The starting design is a nanobody set against putative lipocalin-3 1 from Rhipicephalus ticks. All structures and outcomes here are computed, and none is measured.

Target: MAPLRLGIVMMLVVSATAEAHLFKYKELREGCNNTDLKRFWNTTEPIWTHTTAKAPGSDFSCLVDMKINENGSYMIFNRSFYSANTTVKNTLLLKGLVSPGNTFDQPGMLLYHTNGTTYAVENLLYESPDGQCGVFKFSKYPSELRFDLRVKNSSIAKPLDAGCSTFFSETYKYHQRRHHIRSLTVYNLSCQEILQPTKSGC

Starting binder: EVQLVESGGGLVQPGRSLTLSCAASGFRVVDYATGWYRQAPGKQRELVAAIVFDLTFYADSVKGRFTISRDNAKNSIYLQMNSLRPEDTALYYCAAEQFLGDELKTYWGQGTQVTVSS

The two are predicted to dock like this:
């Protein structure tokens, strides 16, 4: 009993650190009862991924979302990015079915390719009070998991919102050991060039 | 042609277990959101469990008792139902959701009856 209790105390110290981190993470999520996926997407602004926490490999930069259209239950948007070692613009046309969280226990969007197959699930974990930034969980088959700090274009050149930055940092710390993820800043000022339309070949 | 065929329903006593199966054809289950709905007499059809990628969802009434799973090689989804209760009595439907153009379409099986009574 005494040796098991000492081992339990050591595990409790690690668990208390993890519990404090987990409690802060859960408290932050619950304290964001006003997360509203539709409100976050109710914009004509480009929405940048400023920083991402993901597994190594298949890196990207300048990831930006542009809403094209929306009806009550779904939206259509372009997701553009550069692969990390190229300057070739990649653009996905995606349909997002917005769920208020009763399907996945949190506000989320099921993303589809244009051919009707599923692309990814994204959940809004935190939204700043002014709606200018959010922290998203991205999940894609067969095992891709990442967390994105996303910022609307009008705020991208300003210092990051402290709430979004803190939430992202705590989310990253909680998940990094389990999933071997690392943090990458993927936005810089030259990214603005991706917003230019591809020249017409007519 | 898209088809969903449920099986495994039946009459069972409370507290027992039952496994429902849904074989899909005409599409790959890994590419779509799929799941199980149920409809009890006089009630609206309700979502019981859903699976997309490695993510699962369960209605609060079945959490901890039911487990949804997918077998990509058999192109099938399953619902393991443990600790069954009389209120689980319903017609259970397998479903898959797909965008066709700009419309979200749900494909349904014909349903399999589950009856829980002593």
């Amino acid at each position: 009993m005494a040796p098991l209790r000492l081992g339990i105390v050591m595990m409790l110290v690690v668990s208390a650190t993890a519990e404090a981190h987990l409690f802060k993470y859960k408290e932050l999520r619950e304290g964001c009862n006003n997360t509203d996926l539709k409100r976050f997407w109710n914009t004509t602004e480009p929405i940048w991924t400023h920083t991402t926490a993901k597994a190594p490999g298949s890196d990207f930069s300048c990831l930006v979302d542009m809403k094209i259209n929306e009806n009550g239950s779904y939206m259509i948007f372009n997701r553009s990015f550069y692969s990390a070692n190229t300057t070739v613009k990649n653009t996905l046309l995606l349909k997002g079915l917005v769920s208020p969280g009763n399907t996945f226990d949190q506000p989320g969007m099921l993303l589809y390719h244009t051919n009707g197959t599923t692309y990814a699930v994204e959940n809004l974990l935190y939204e700043s009070p002014d709606g200018q930034c959010g922290v998203f969980k991205f999940s894609k088959y067969p095992s891709e998991l990442r967390f994105d700090l996303r910022v609307k274009n009008s705020s991208i050149a300003k210092p990051l919102d402290a709430g979004c930055s803190t939430f992202f940092s705590e989310t990253y710390k909680y998940h990094q050991r389990r999933h071997h993820i690392r943090s990458l800043t993927v936005y810089n000022l030259s990214c603005q060039e991706i917003l230019q339309p591809t020249k017409s070949g007519c | 042609e898209v088809q969903l065929v449920e099986s495994g329903g039946g009459l069972v006593q409370p507290g027992r277990s039952l496994t429902l199966s849904c074989a899909a054809s005409g599409f790959r289950v890994v590419d779509y959101a799929t799941g199980w709905y149920r409809q009890a007499p006089g009630k609206q059809r309700e979502l019981v469990a859903a699976i997309v990628f490695d993510l699962t969802f369960y209605a609060d009434s079945v959490k901890g008792r039911f487990t949804i799973s997918r077998d990509n090689a058999k192109n099938s989804i399953y619902l393991q139902m443990n600790s069954l209760r009389p209120e689980d009595t319903a017609l259970y439907y397998c479903a898959a959701e797909q965008f066709l153009g700009d419309e979200l379409k749900t494909y349904w099986g014909q349903g399999t009856q589950v009856t829980v009574s002593s």

Numbering is sequential along each chain, not by an antibody scheme. In the binder's CDR1, Asp31 hydrogen-bonds through its backbone to target Thr118. CDR2 lies across target Phe104, Val121 and Tyr141, while CDR3 reaches target Tyr74, Lys95 and Tyr112. Each candidate is compared with the working design, the best so far.

What happens to binding when the binder carries Asp54→Asn + Phe99→Leu? Asp54 grazes target Ser143, and Phe99 rests against target Tyr74, Lys95 and Tyr112.

Prediction: Binding probably deteriorates. No reliable pose emerges, but leucine may cover the two tyrosines less well than a ring.

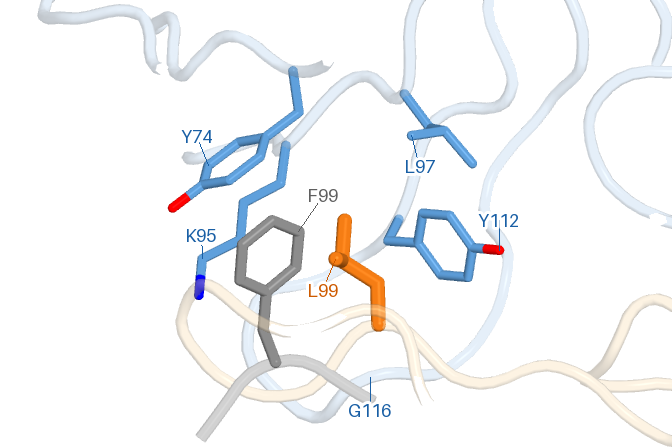
Phe99→Leu, old side chain gray and new orange, with target residues including Tyr74, Lys95 and Tyr112 in blue. Only one of the repeated predictions is pictured each time, with dashes for its possible hydrogen bonds; the discussion ignores those that don't recur across predictions.

If the binder carried Asp31→Tyr + Ala33→Trp + Phe99→Ala, would binding get stronger? Asp31 meets target Thr117 and Thr118, Ala33 skims target Leu110 and Thr118, and Phe99 covers the target's Tyr74 patch.

Prediction: No, it should weaken instead. The binder's placement is uncertain; added CDR1 bulk or the missing CDR3 ring could be responsible.

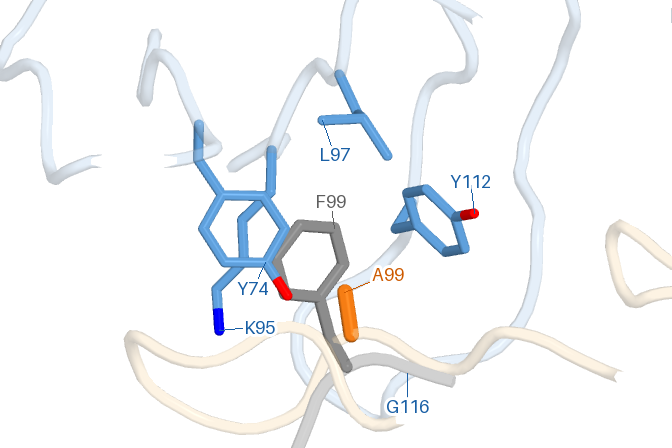
Phe99→Ala beside target Tyr74, Lys95 and Tyr112.

Would you keep or drop Ala33→Leu + Phe57→Val? Ala33 only brushes target Leu110 and Thr118, while Phe57 lies on target Thr103 and Phe104.

Prediction: Keep it; modelled binding improves, making this the working design. In a shifted pose, Leu33 presses on target Leu110 and Val57 retains target Phe104, though binder Gln98 leaves target Gly116. Leucine plausibly fills a hydrophobic gap.

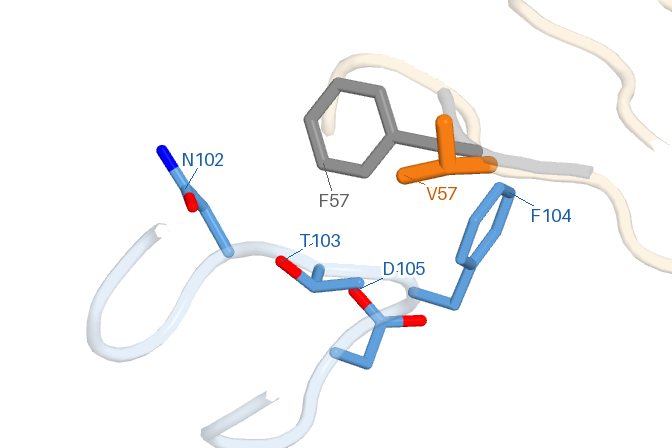
Phe57→Val near target Thr103 and Phe104.

Could Phe53→Trp + Leu104→Met weaken the interaction? Binder Phe53 spans target Thr118 through Val121, Lys140 and Tyr141; binder Leu104 touches target Leu97.

Prediction: Yes, it likely does. Met104 adds target Tyr112, but Trp53 loses target Lys140. The pose shifts, separating binder Val52 and Leu55 from target Phe104 and breaking binder Asp102's salt bridge to target Lys95. The larger ring may displace its neighbours.

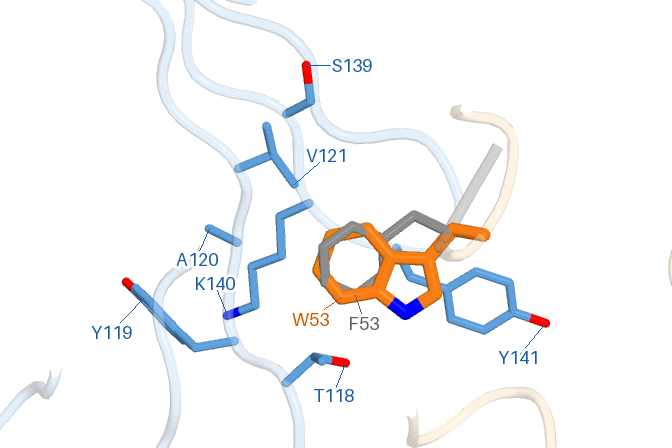
Phe53→Trp against target Thr118 through Val121 and Tyr141.

Say we engineer Asp31→His + Val57→Tyr + Asp102→Glu into the binder: gain, loss, or no real change? Asp31 meets target Thr117 and Thr118, Val57 touches target Phe104, and Asp102 bonds with target Tyr74 and Lys95.

Prediction: Loss. The binder moves, His31 trading target Thr117 for Tyr141 and Tyr57 turning to target Asn102. Framework Asn72 loses its hydrogen bond to target Tyr141. Glu102 scarcely engages either partner, suggesting that the same charge on a longer side chain fits poorly.

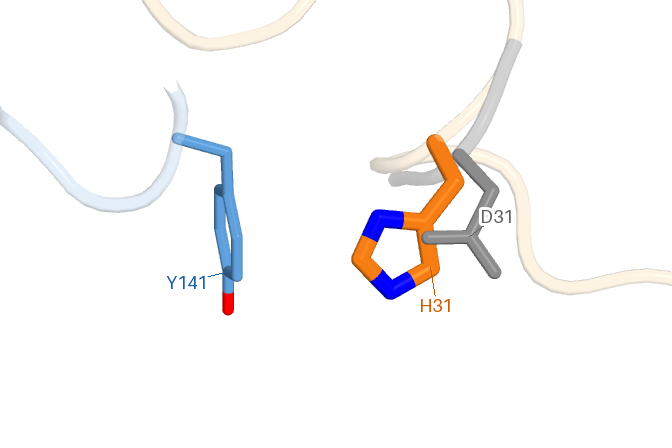
Asp31→His near target Tyr141, with the old binder overlaid on the new pose.

What happens to binding with Leu55→Ile + Val57→Tyr? Both binder residues touch target Phe104, and Leu55 also reaches target Val121 and Ser139.

Prediction: Binding probably stays level, so the working design stands. Ile55 gives up target Ser139, and Tyr57 exchanges target Phe104 for Asn102 and Thr103. The gains and losses may cancel.

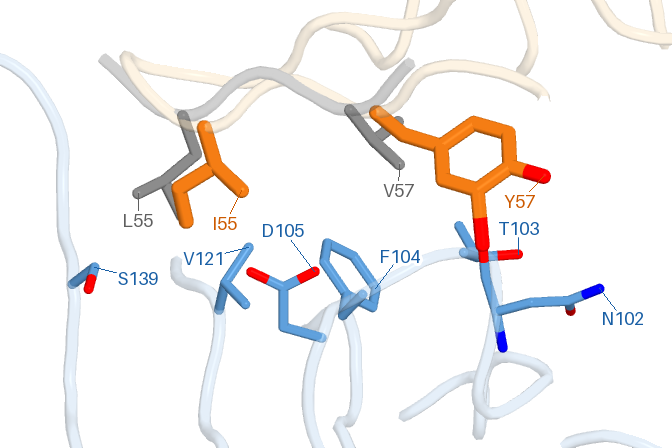
Leu55→Ile + Val57→Tyr among target Asn102, Thr103, Phe104 and Val121.

Would Phe53→Leu + Val57→Lys + Leu104→Ile strengthen binding? Phe53 covers target Thr118 through Val121, Lys140 and Tyr141; Val57 and Leu104 meet target Phe104 and Leu97, respectively.

Prediction: Yes, it should, and all three mutations carry forward. They keep those partners except target Lys140. Elsewhere, binder Asp54 gains target Tyr141, binder Leu100 gains target Asn115, and binder Phe99 forms a backbone hydrogen bond to target Lys95. A closer overall fit may outweigh losing binder Asp102's salt bridge.

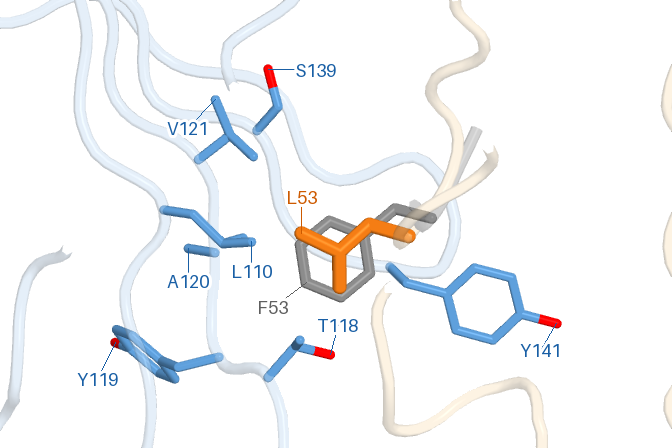
Phe53→Leu alongside target Thr118 through Val121 and Tyr141.

Would you keep or drop Asp54→Asn + Lys57→Val? Asp54 leans on target Tyr141 and hydrogen-bonds to the backbone of target Ser143; Lys57 lies against target Phe104.

Prediction: Drop it; computed binding suffers badly. Asn54 stays on target Tyr141 but bonds instead to the backbone of target Lys140 and Pro142. Val57 and binder Leu55 leave target Phe104, and binder Phe99 loses its backbone bond. Asparagine can donate hydrogen bonds, which may redirect the loop, while valine may lack lysine's reach.

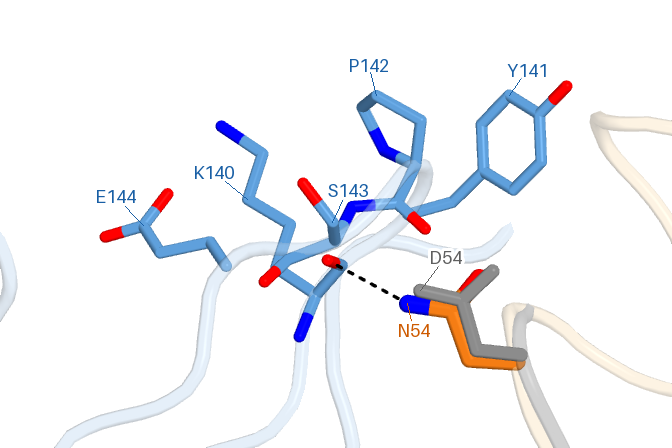
Asp54→Asn near target Lys140 through Glu144, with the old binder overlaid on the new pose.

Could Asp31→Gln + Val52→Leu weaken the interaction? Asp31 holds target Thr117 and Thr118, and Val52 nestles among target Phe104, Leu110 and Thr118.

Prediction: Yes, likely by a lot. Without a dependable pose, crowding by the longer side chains is only a guess.

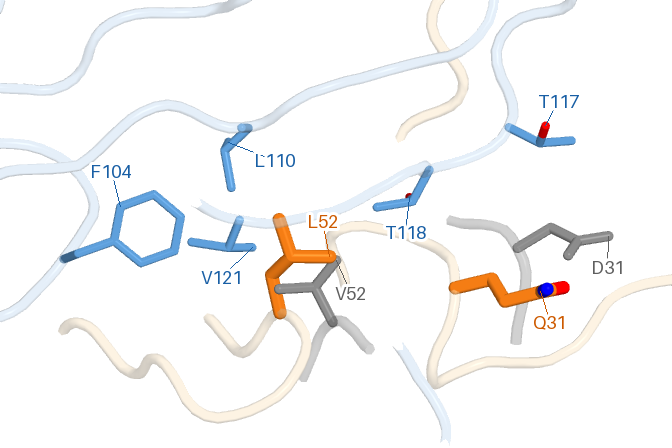
Asp31→Gln + Val52→Leu near target Phe104, Leu110 and Thr118.

Say we put Asp31→Asn + Val52→Ile at those same binder sites, both touching target Thr118. Gain, loss, or no real change?

Prediction: A large loss. The binder cannot be placed reliably. These conservative mutations remove a charge and add one carbon, so either the charge or a snug fit may matter.

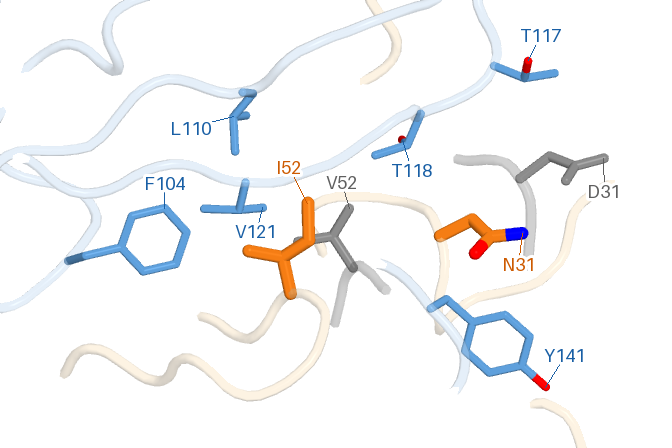
Asp31→Asn + Val52→Ile near target Leu110, Thr117 and Thr118.

What happens to binding with Asp31→Ser + Tyr32→Phe? Both binder residues currently rest on target Thr117.

Prediction: Binding probably deteriorates. Ser31 preserves aspartate's contacts, including the backbone bonds to target Thr118, while Phe32 only grazes the two threonines. The missing charge or tyrosine hydroxyl could be the cost.

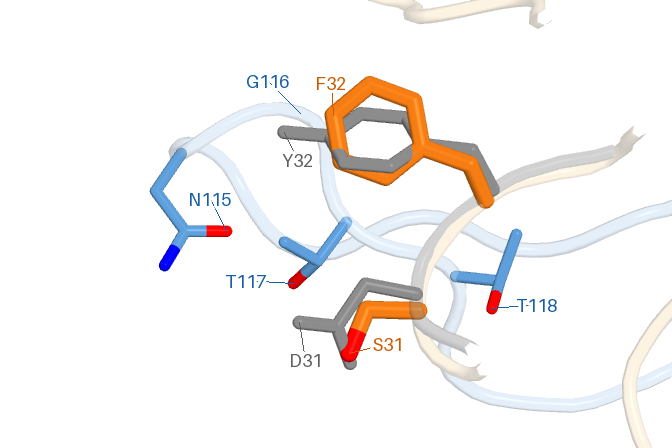
Asp31→Ser + Tyr32→Phe beside target Thr117 and Thr118.

If the binder carried Leu53→Phe + Lys57→Ile, would binding get stronger? Leu53 lines target Thr118 through Val121 and Tyr141, and Lys57 meets target Phe104.

Prediction: No, it is expected to weaken. Both positions keep their partners, and Ile57 adds target Ile8. However, the pose shifts: binder Val52 and Leu55 lose target Phe104, and binder Asp54 loses target Tyr141. Bulk at binder position 53 may again unsettle CDR2.

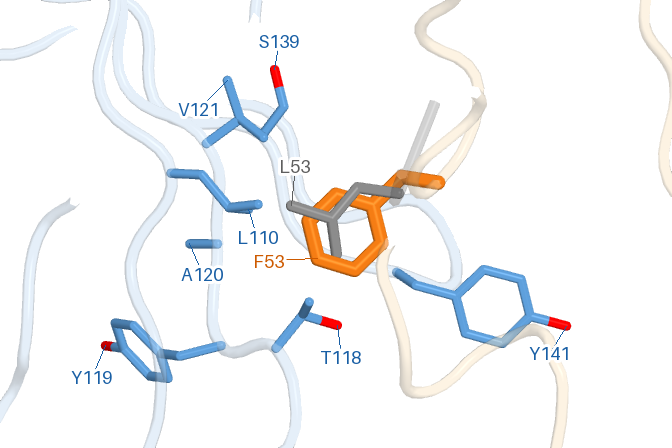
Leu53→Phe near target Val121 and Tyr141, with the old binder overlaid on the new pose.

Would you keep or drop Tyr32→Thr + Asp54→Val + Leu100→Asp? Tyr32 touches target Thr117, Asp54 engages target Tyr141 and Ser143, and Leu100 meets target Asn115.

Prediction: Drop it; modelled binding falls sharply. Thr32 just brushes target Thr118, Asp100 finds no lasting partner, and binder Phe99 loses its backbone bond. Val54 contacts target Tyr141 and Pro142, but its side chain cannot hydrogen-bond. These losses probably add up.

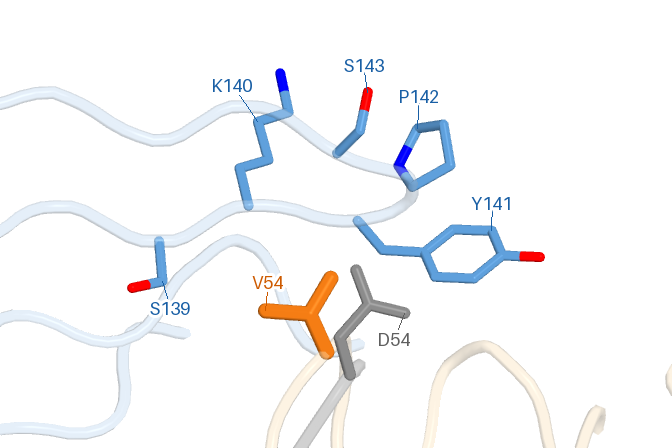
Asp54→Val beside target Tyr141, Pro142 and Ser143.

Could Leu53→Ala + Glu97→Gln weaken the interaction? Leu53 covers target Thr118 through Val121 and Tyr141, whereas binder Glu97 has no consistent contact.

Prediction: Unlikely; binding should strengthen, and this becomes the working design. Ala53 touches only target Lys140, Gln97 grazes target Leu97 and Tyr112, and binder Tyr32 leaves target Thr117. The contacts do not explain the gain; relieved crowding or removing a charge near a hydrophobic patch might.

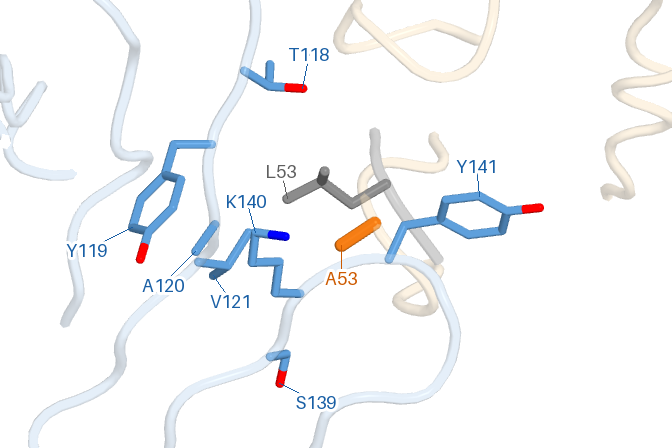
Leu53→Ala near target Val121, Lys140 and Tyr141.

Say we introduce Asp31→Asn + Gly101→Phe: gain, loss, or no real change? These binder residues hydrogen-bond through their backbones to target Thr118 and Lys95, respectively.

Prediction: A large loss, with no trustworthy pose. Phenylalanine may not tolerate glycine's backbone shape or limited space, and losing aspartate's charge may contribute.

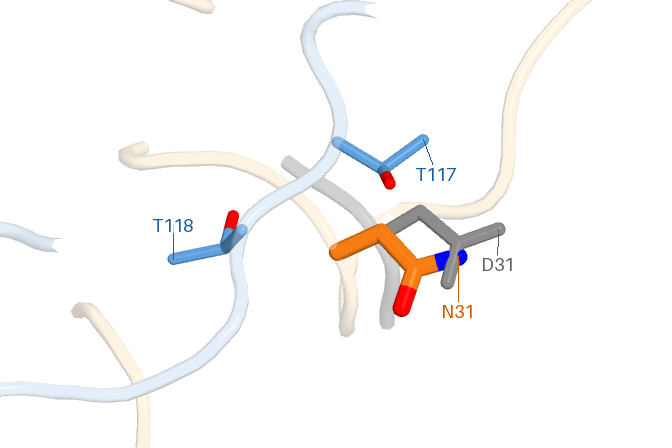
Asp31→Asn beside target Thr117 and Thr118.

What happens to binding with Tyr32→Asn + Phe99→Val? Tyr32 now skims target Thr118, while Phe99 sits against target Tyr74, Lys95, Leu97 and Tyr112.

Prediction: Binding probably deteriorates severely. The pose is unresolved, but valine seems too small to replace the ring.

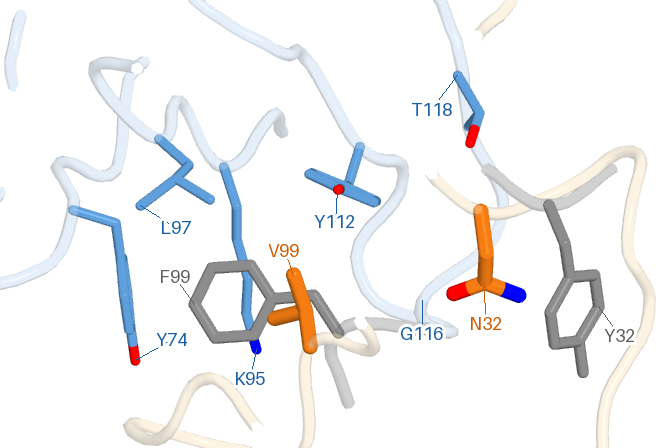
Tyr32→Asn + Phe99→Val with target Tyr74, Lys95, Tyr112 and Thr118.

The best design overall carries Ala33→Leu + Phe53→Ala + Phe57→Lys + Glu97→Gln + Leu104→Ile. It is predicted to bind far better than the start, with moderate confidence in its interface.

Final binder: EVQLVESGGGLVQPGRSLTLSCAASGFRVVDYLTGWYRQAPGKQRELVAAIVADLTKYADSVKGRFTISRDNAKNSIYLQMNSLRPEDTALYYCAAQQFLGDEIKTYWGQGTQVTVSS

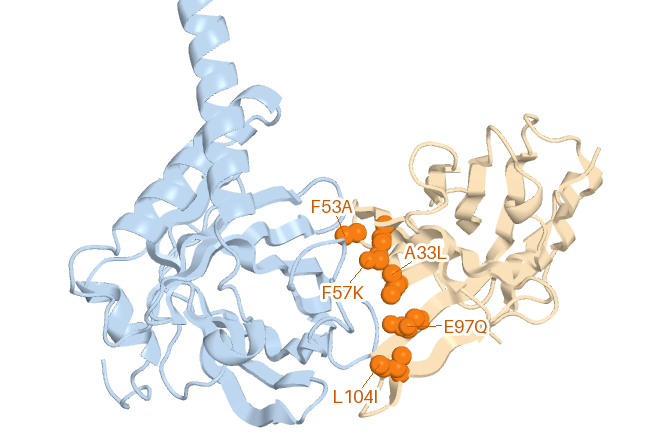
The final complex, target pale blue and binder pale orange, with side chains changed from the start as orange spheres.

What does this target want? Every mutation comes with others, so individual credit is tentative. In CDR1, the predictions favor Asp31 against target Thr117 and Thr118, and hydrophobic Leu33 on target Leu110. In CDR2, they favor compact Val52, a small residue at 53, Asp54 bonding to the backbone of target Ser143, and long Lys57 on target Phe104. In CDR3, they favor neutral Gln97, aromatic Phe99 against target Tyr74 and Tyr112, Gly101 beside target Lys95, and aliphatic Ile104 on target Leu97. They argue against enlarging binder positions 52 or 53, shrinking Phe99, or replacing Asp31, Tyr32 or Asp54, even with close chemical relatives.